Side-chain swaps in a minibinder against a cAMP phosphodiesterase

The target is a cAMP phosphodiesterase from Synechococcales.

Target sequence: MVPVVMARDATDSKSASNDDIFLYSGIGSSYVCNARAAGIEFPKAVGIAAATYVQVLNGRHGGQVASAGNEKLSNEQLFAGAEFQVITGALQYCPKDVPTDVKSRVEEAIKRTKQKASE

Starting binder sequence: SDEEAEMIVFELAGDFERLVEKGEDPEVAIKKTVKNFMDALGEDDEELARYLERELRKVLRRMRRRRRRQ

In silico complex, binder last:
């Protein structure tokens, strides 16, 4: 017997798989690229995409992500991660629509991690 | 931050995994994924590219271990 007919209880939701997450971030990044083509400012486009992504994670997955060990994450944690995933995807899909200061932030994040690994 | 870099690697890993799942040679998929990302940043830092390739090779090893356990 399937143990529960779910009523969207966050603690009973199945954690988002890596495939789920790439689908959601891909939709968000595609939205950002379309929004940029329509003249929407990058911070607003990313904010909307990330908020939408968080709503899906909470609504379908109880805020749980398989890569985080099925631990329920706070909305702040989910939003910060979603934001960075969408930004990274936009860099891959529409790099010319990503502001230079955002590209620099991404570069610095990777360079810090590379330096740490080479210690 | 370290969390930011982890999210970046996570996104690249997803693109890489999809290429491999479609049947691309893993080494070709790694090179394509990293090159596309570095081009998007406007970076030609070969040390950074090699670092990202190493991270994607870790992903490949995890994918192969998971398949054996199934």
């Amino acid at each position: 017997m399937v143990p529960v007919v779910m009523a969207r209880d966050a603690t009973d939701s199945k954690s988002a798989s890596n495939d789920d997450i790439f689908l959601y971030s891909g939709i968000g990044s595609s939205y950002v690229c379309n929004a940029r083509a329509a003249g929407i400012e990058f911070p607003k486009a990313v904010g909307i995409a990330a908020a939408t992504y968080v709503q899906v994670l909470n609504g379908r997955h109880g805020g749980q992500v398989a890569s985080a060990g099925n631990e329920k994450l706070s909305n702040e944690q989910l939003f910060a991660g979603a934001e960075f995933q969408v930004i990274t995807g936009a860099l891959q899909y529409c790099p010319k629509d990503v502001p230079t200061d955002v590209k620099s932030r991404v570069e610095e994040a990777i360079k810090r991690t590379k330096q740490k690994a080479s210690e | 931050s370290d969390e930011e870099a982890e999210m970046i690697v996570f996104e690249l890993a997803g693109d890489f995994e999809r290429l491999v799942e479609k049947g691309e040679d893993p080494e070709v998929a790694i090179k394509k994924t990293v090159k596309n990302f570095m081009d998007a940043l406007g970076e030609d830092d070969e040390e950074l590219a090699r670092y990202l390739e190493r991270e994607l090779r870790k992903v490949l090893r995890r994918m192969r271990r998971r398949r054996r356990r199934q």

All structures and outcomes here are computed predictions, not experimental measurements.

Round 1. Is the binder swap L12F harmful or helpful?

Prediction: Harmful, apparently. In the binder's first helix, L12 rests against target Q92. With phenylalanine there, the binder has no reliable placement, so the ring may be too bulky for the site. The starting sequence remains the working design.

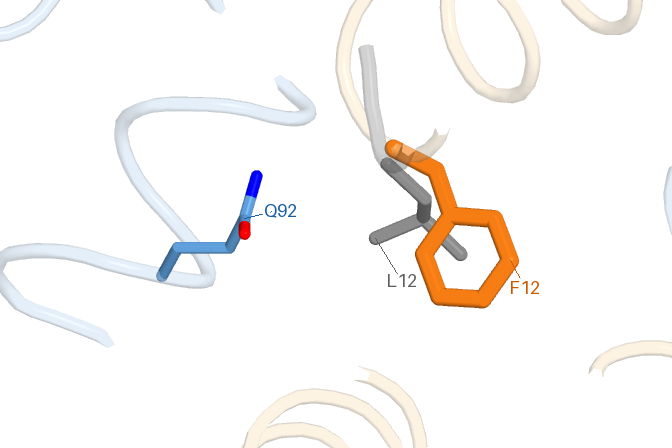
L12F is laid onto the earlier pose beside target Q92, with the old side chain gray, the new one orange and the target blue. Dashes in these pictures mark polar contacts in a single prediction; a bond that most other predictions lack is treated as absent in the text.

Round 2. Can I make S1Y and E11Q without worrying about losing binding?

Prediction: No, binding likely drops. Binder S1 only grazes target A109, R112 and T113, while binder E11 hydrogen-bonds to target S25 and Q85 and lies against T88. The swaps add a ring and remove a charge, but the resulting complex is too uncertain to show which matters. Neither is kept.

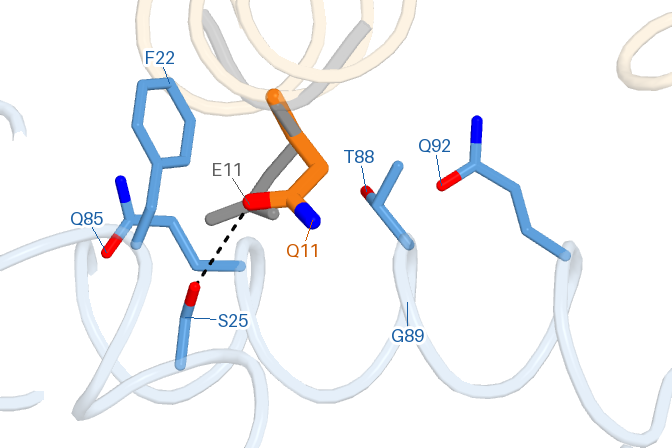
E11Q is shown among target F22, S25, Q85, T88 and Q92.

Round 3. Do S1D and E4R sacrifice binding strength?

Prediction: Yes, modelled strength is sacrificed. Binder E4 sits against target F84 and A109 and forms a salt bridge with target R112. Arginine would bring like charges together, a plausible cause, although S1D may contribute and no dependable pose emerges. The working design stands.

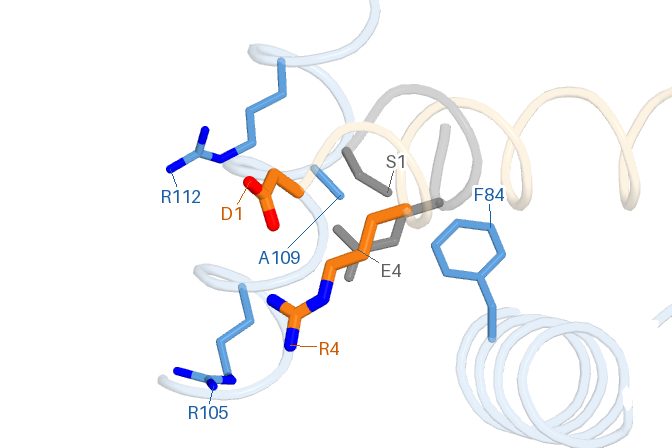
E4R and S1D appear with target F84, R105, A109 and R112.

Round 4. Is binding enhanced by E4Y with R18K?

Prediction: No, it is expected to diminish. Tyrosine cannot replace the salt bridge from binder E4 to target R112. Binder R18 merely brushes target F22, and lysine preserves its charge, so the lost acid seems the likelier cause. The variant cannot be placed with confidence, and both swaps are dropped.

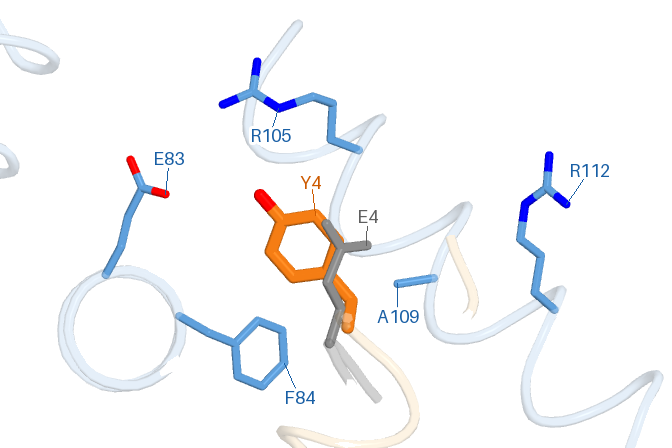
E4Y is drawn beside target E83, F84, R105, A109 and R112.

Round 5. Could M7T and F10Y cost the binder some of its grip?

Prediction: No, the modelled grip stays about as before. Binder position 7 trades contact with target G81 for F84 while keeping Q85. At binder position 10, tyrosine still meets target N18 and I21, exchanges F22 for S67, and adds a hydrogen bond to N18. These gains and losses may cancel, and neither swap is carried forward.

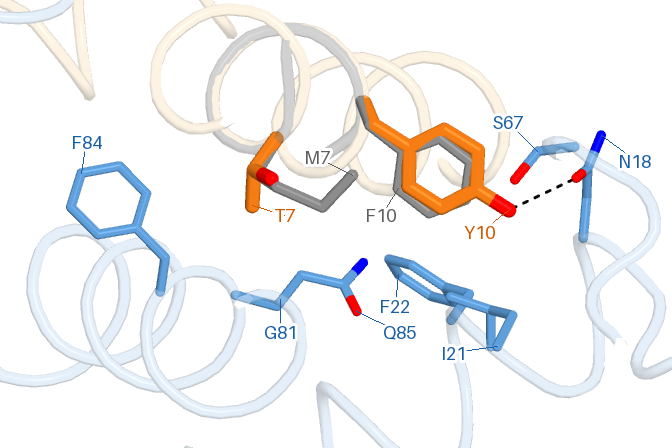
F10Y and M7T are shown with target N18, I21, F22, S67, G81, F84 and Q85.

Round 6. Is Y51L harmful or helpful?

Prediction: Neither, apparently. In the binder's third helix, Y51 leans on target I110 and K114, whereas leucine reaches only K114. Binder F10 also loses touch with target F22. The ring at position 51 seems dispensable in this pose, but with nothing gained, the working design keeps it.

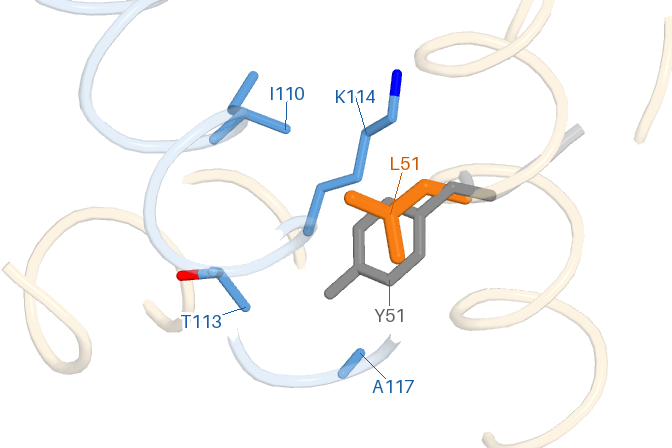
Y51L appears beside target I110, T113, K114 and A117.

Round 7. Can I make E4D and D15N without losing binding?

Prediction: No, binding likely drops. E4D shortens the binder acid that pairs with target R112, and D15N neutralizes a binder residue at the fringe of target Q92 and Y93. No trustworthy pose results, so contacts cannot assign the loss to either swap. Both are set aside.

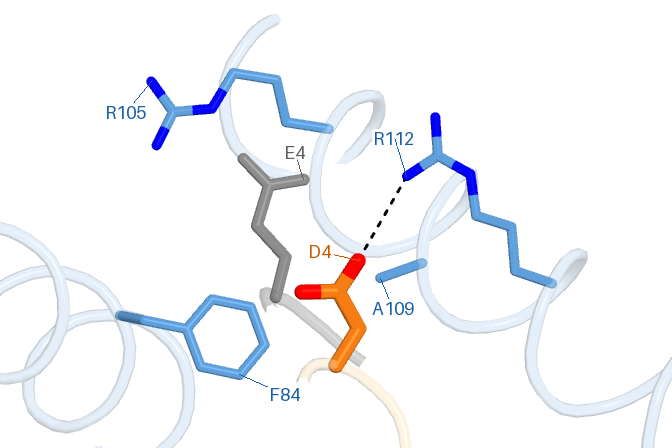
E4D is drawn with target F84, R105, A109 and R112.

Round 8. Does M7L sacrifice binding strength?

Prediction: No, computed strength improves. Binder M7 lies against target G81 and Q85, and leucine keeps both contacts while adding target F84. Its branched, less flexible side chain probably fits better against that aromatic ring. Threonine also reached F84 in round 5, with no net gain, so size and nonpolar character may matter too. M7L enters the working design.

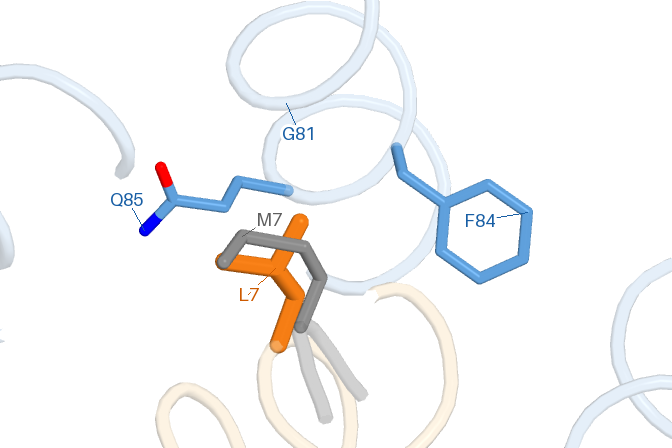
M7L is shown against target G81, F84 and Q85.

Round 9. Is binding enhanced by L7M with E11F?

Prediction: No, it is expected to diminish. Methionine at binder position 7 leaves target F84 and Q85 for Q77 and A80. Binder F11 meets target I21, G81 and Q85 but cannot make glutamate's hydrogen bonds to S25 and Q85. The binder shifts, bringing its E17, R18 and E21 to target N18, while its E4 loses target F84 and its I8 loses target T88 and V106. Undoing the leucine probably accounts for part of the loss. Neither swap stays.

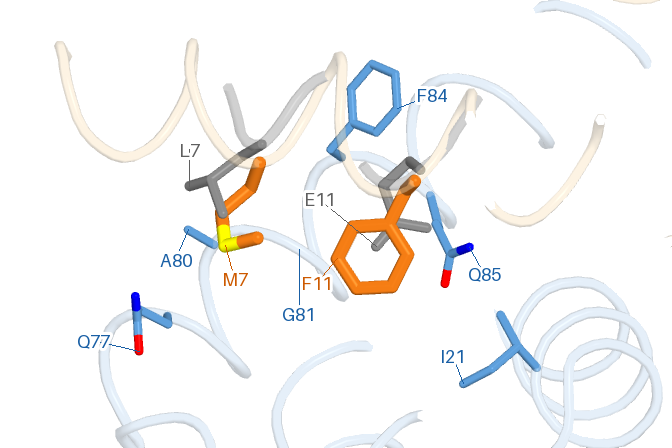
E11F and L7M appear with target I21, Q77, A80, G81, F84 and Q85, the old binder laid onto the new pose.

Round 10. Could E4L and F37V cost the binder some of its grip?

Prediction: Yes, the modelled grip loosens greatly. In the working design, binder E4 pairs with target R105, and binder F37, in the second helix, touches target I110. The swaps remove a charge and shrink a hydrophobic side chain, and either could explain why no convincing pose remains. Both are discarded.

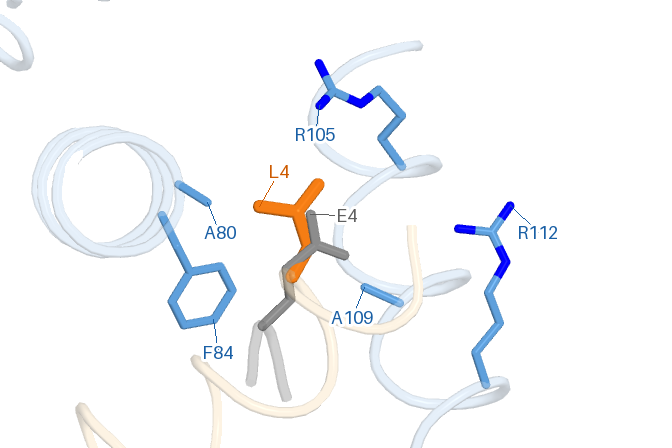
E4L is drawn among target A80, F84, R105, A109 and R112.

Round 11. Is F10V with A40P harmful or helpful?

Prediction: Helpful, apparently. Binder F10 lies across target N18, I21 and F22, whereas valine makes no lasting contact. Binder A40 meets target L91 and P95 and has a backbone hydrogen bond to K103, whereas proline rests on target Q92.

The binder settles differently: its I8 gains target A109, and its E11 and E17 hydrogen-bond to target T88 and N18, respectively. Meanwhile, binder D2, E4 and L7 lose their respective links to target K116, F84 and G81. The benefit may come from this repositioning, and neither swap can take sole credit. Both join the working design.

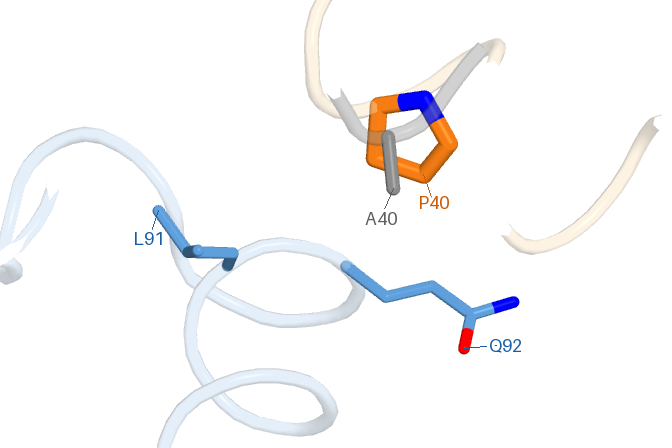
A40P is shown with target L91 and Q92, the old binder laid onto the new pose.

Round 12. Can I make S1E without worrying about losing binding?

Prediction: No, binding likely drops. Binder S1 scarcely reaches target R112, while the glutamate variant forms a backbone hydrogen bond to it. That looks favorable, so the contacts do not explain the result. The working design retains serine.

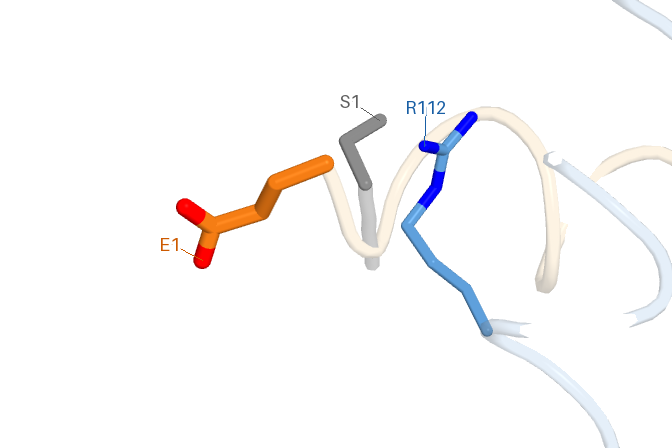
S1E appears beside target R112.

Round 13. Do E11Q and L48I sacrifice binding strength?

Prediction: No, computed strength is essentially preserved. Binder Q11 keeps the hydrogen bond to target T88 and the contact with Q85, suggesting that a neutral amide can serve in this pose. Binder position 48 trades target T113 for I110 while staying on K114, and binder E47 gains a salt bridge to that lysine. Neither swap is adopted.

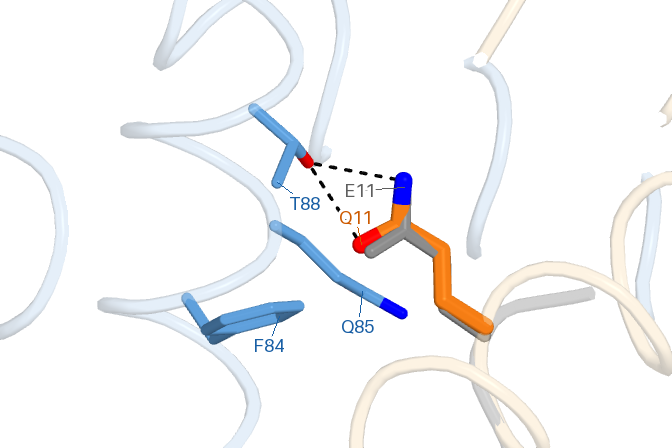
E11Q is drawn with target F84, Q85 and T88.

Round 14. Is binding enhanced by E4D with K22R?

Prediction: Yes, it is expected to be enhanced. Binder E4 now contacts only target A109, whereas aspartate adds target F84 and a salt bridge to R105. Binder K22 has a salt bridge to target D19, which arginine only skims here. The contacts point toward the shorter acid, though the swaps are not tested separately. E4D fared worse in round 7, but with a different partner swap and an earlier working design. This time both swaps are kept.

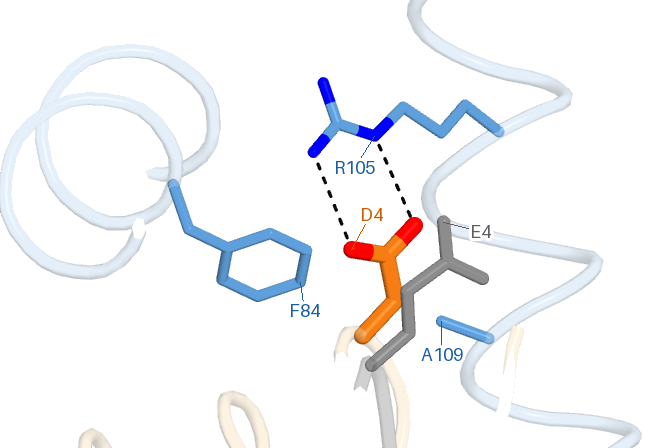
E4D is shown beside target F84, R105 and A109.

Round 15. Could P40F and L41H cost the binder some of its grip?

Prediction: No, the modelled grip tightens. Binder P40 touches only target Q92, while phenylalanine also covers L91, plausibly a good hydrophobic match. Histidine at binder position 41 keeps target I110 but gives up V106. Elsewhere, binder E43 gains target I110 and K114, and binder E47 gains target A117. Binder E11 leaves target Q85, and binder D45 loses its salt bridge to target K114. The gain belongs to the pair, and both are carried forward.

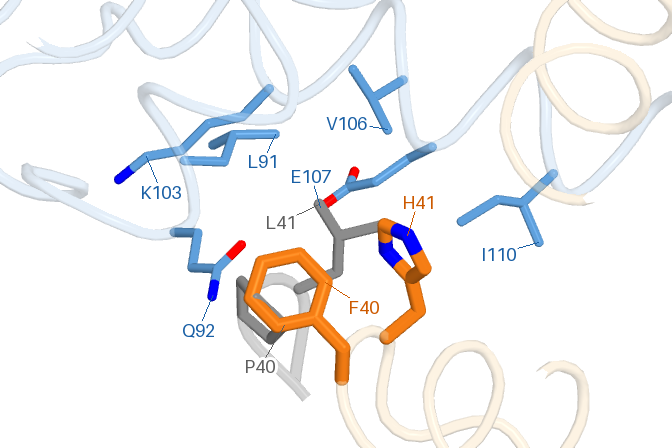
L41H and P40F appear with target L91, Q92, K103, V106, E107 and I110.

Round 16. Is I8V with V10F harmful or helpful?

Prediction: Harmful, apparently. Binder I8 spans target F84, A109 and I110, but the smaller valine reaches only A109. Binder position 10 goes from no lasting contact to touching target V65 and S67. Binder D4 loses target F84 and pairs with R112, while binder D2 switches from target R112 to K116. Thinner hydrophobic contact at position 8 may outweigh the additions, although V10F could share the blame. Neither is kept.

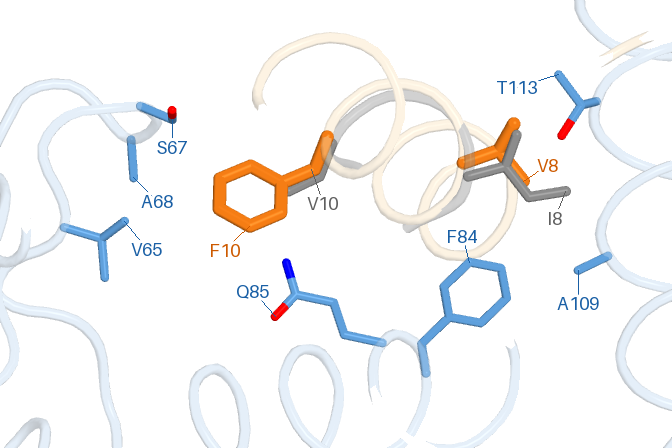
I8V and V10F are drawn with target V65, S67, F84, Q85, A109 and T113.

The best design overall is the one from round 15. It carries E4D, M7L, F10V, K22R, A40F and L41H relative to the start and is predicted to be far better, with a confidently modelled interface.

Final binder sequence: SDEDAELIVVELAGDFERLVERGEDPEVAIKKTVKNFMDFHGEDDEELARYLERELRKVLRRMRRRRRRQ

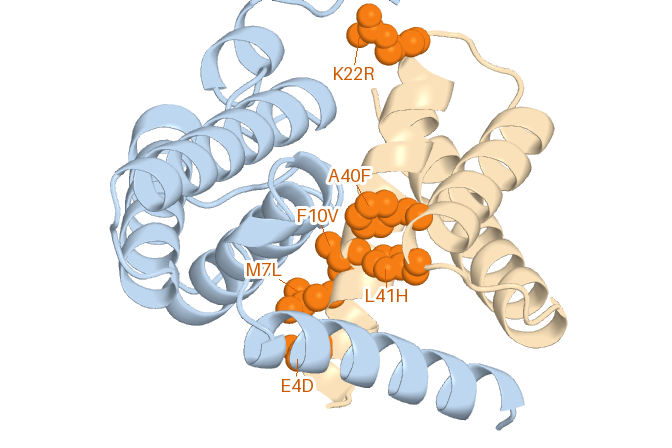
The whole final complex shows the target in pale blue and the binder in pale orange, with side chains that differ from the start as orange spheres.

The predictions favor a binder whose first helix lays branched hydrophobic side chains around target F84: binder L7 meets target A80 and F84, and binder I8 meets target F84, A109 and I110. Leucine at position 7 is the only improvement isolated by a single swap. From the second helix, binder F37 and H41 cover target I110, and the aromatic F40 covers target L91 and Q92. From the third, binder L48 and Y51 lie along target T113 to A117, where other sizeable hydrophobic residues appear tolerated.

Around this center, the predictions favor complementary charges and hydrogen bonds. Binder position 4 suits an acid, with aspartate reaching target R105 in the final pose. Binder D2 and E43 pair with target R112 and K114, respectively, and binder R18 and R22 both pair with target D19 in the final model. Binder position 11 suits a hydrogen-bond partner for target T88, while binder E17 and E21 serve target N18.

The predictions argue against extra bulk at binder position 12 and glutamate at position 1. Less directly, because the swaps came in pairs, they discourage removing the acid at 4, shrinking the hydrophobic residues at 8 or 37, and putting a nonpolar ring at 11.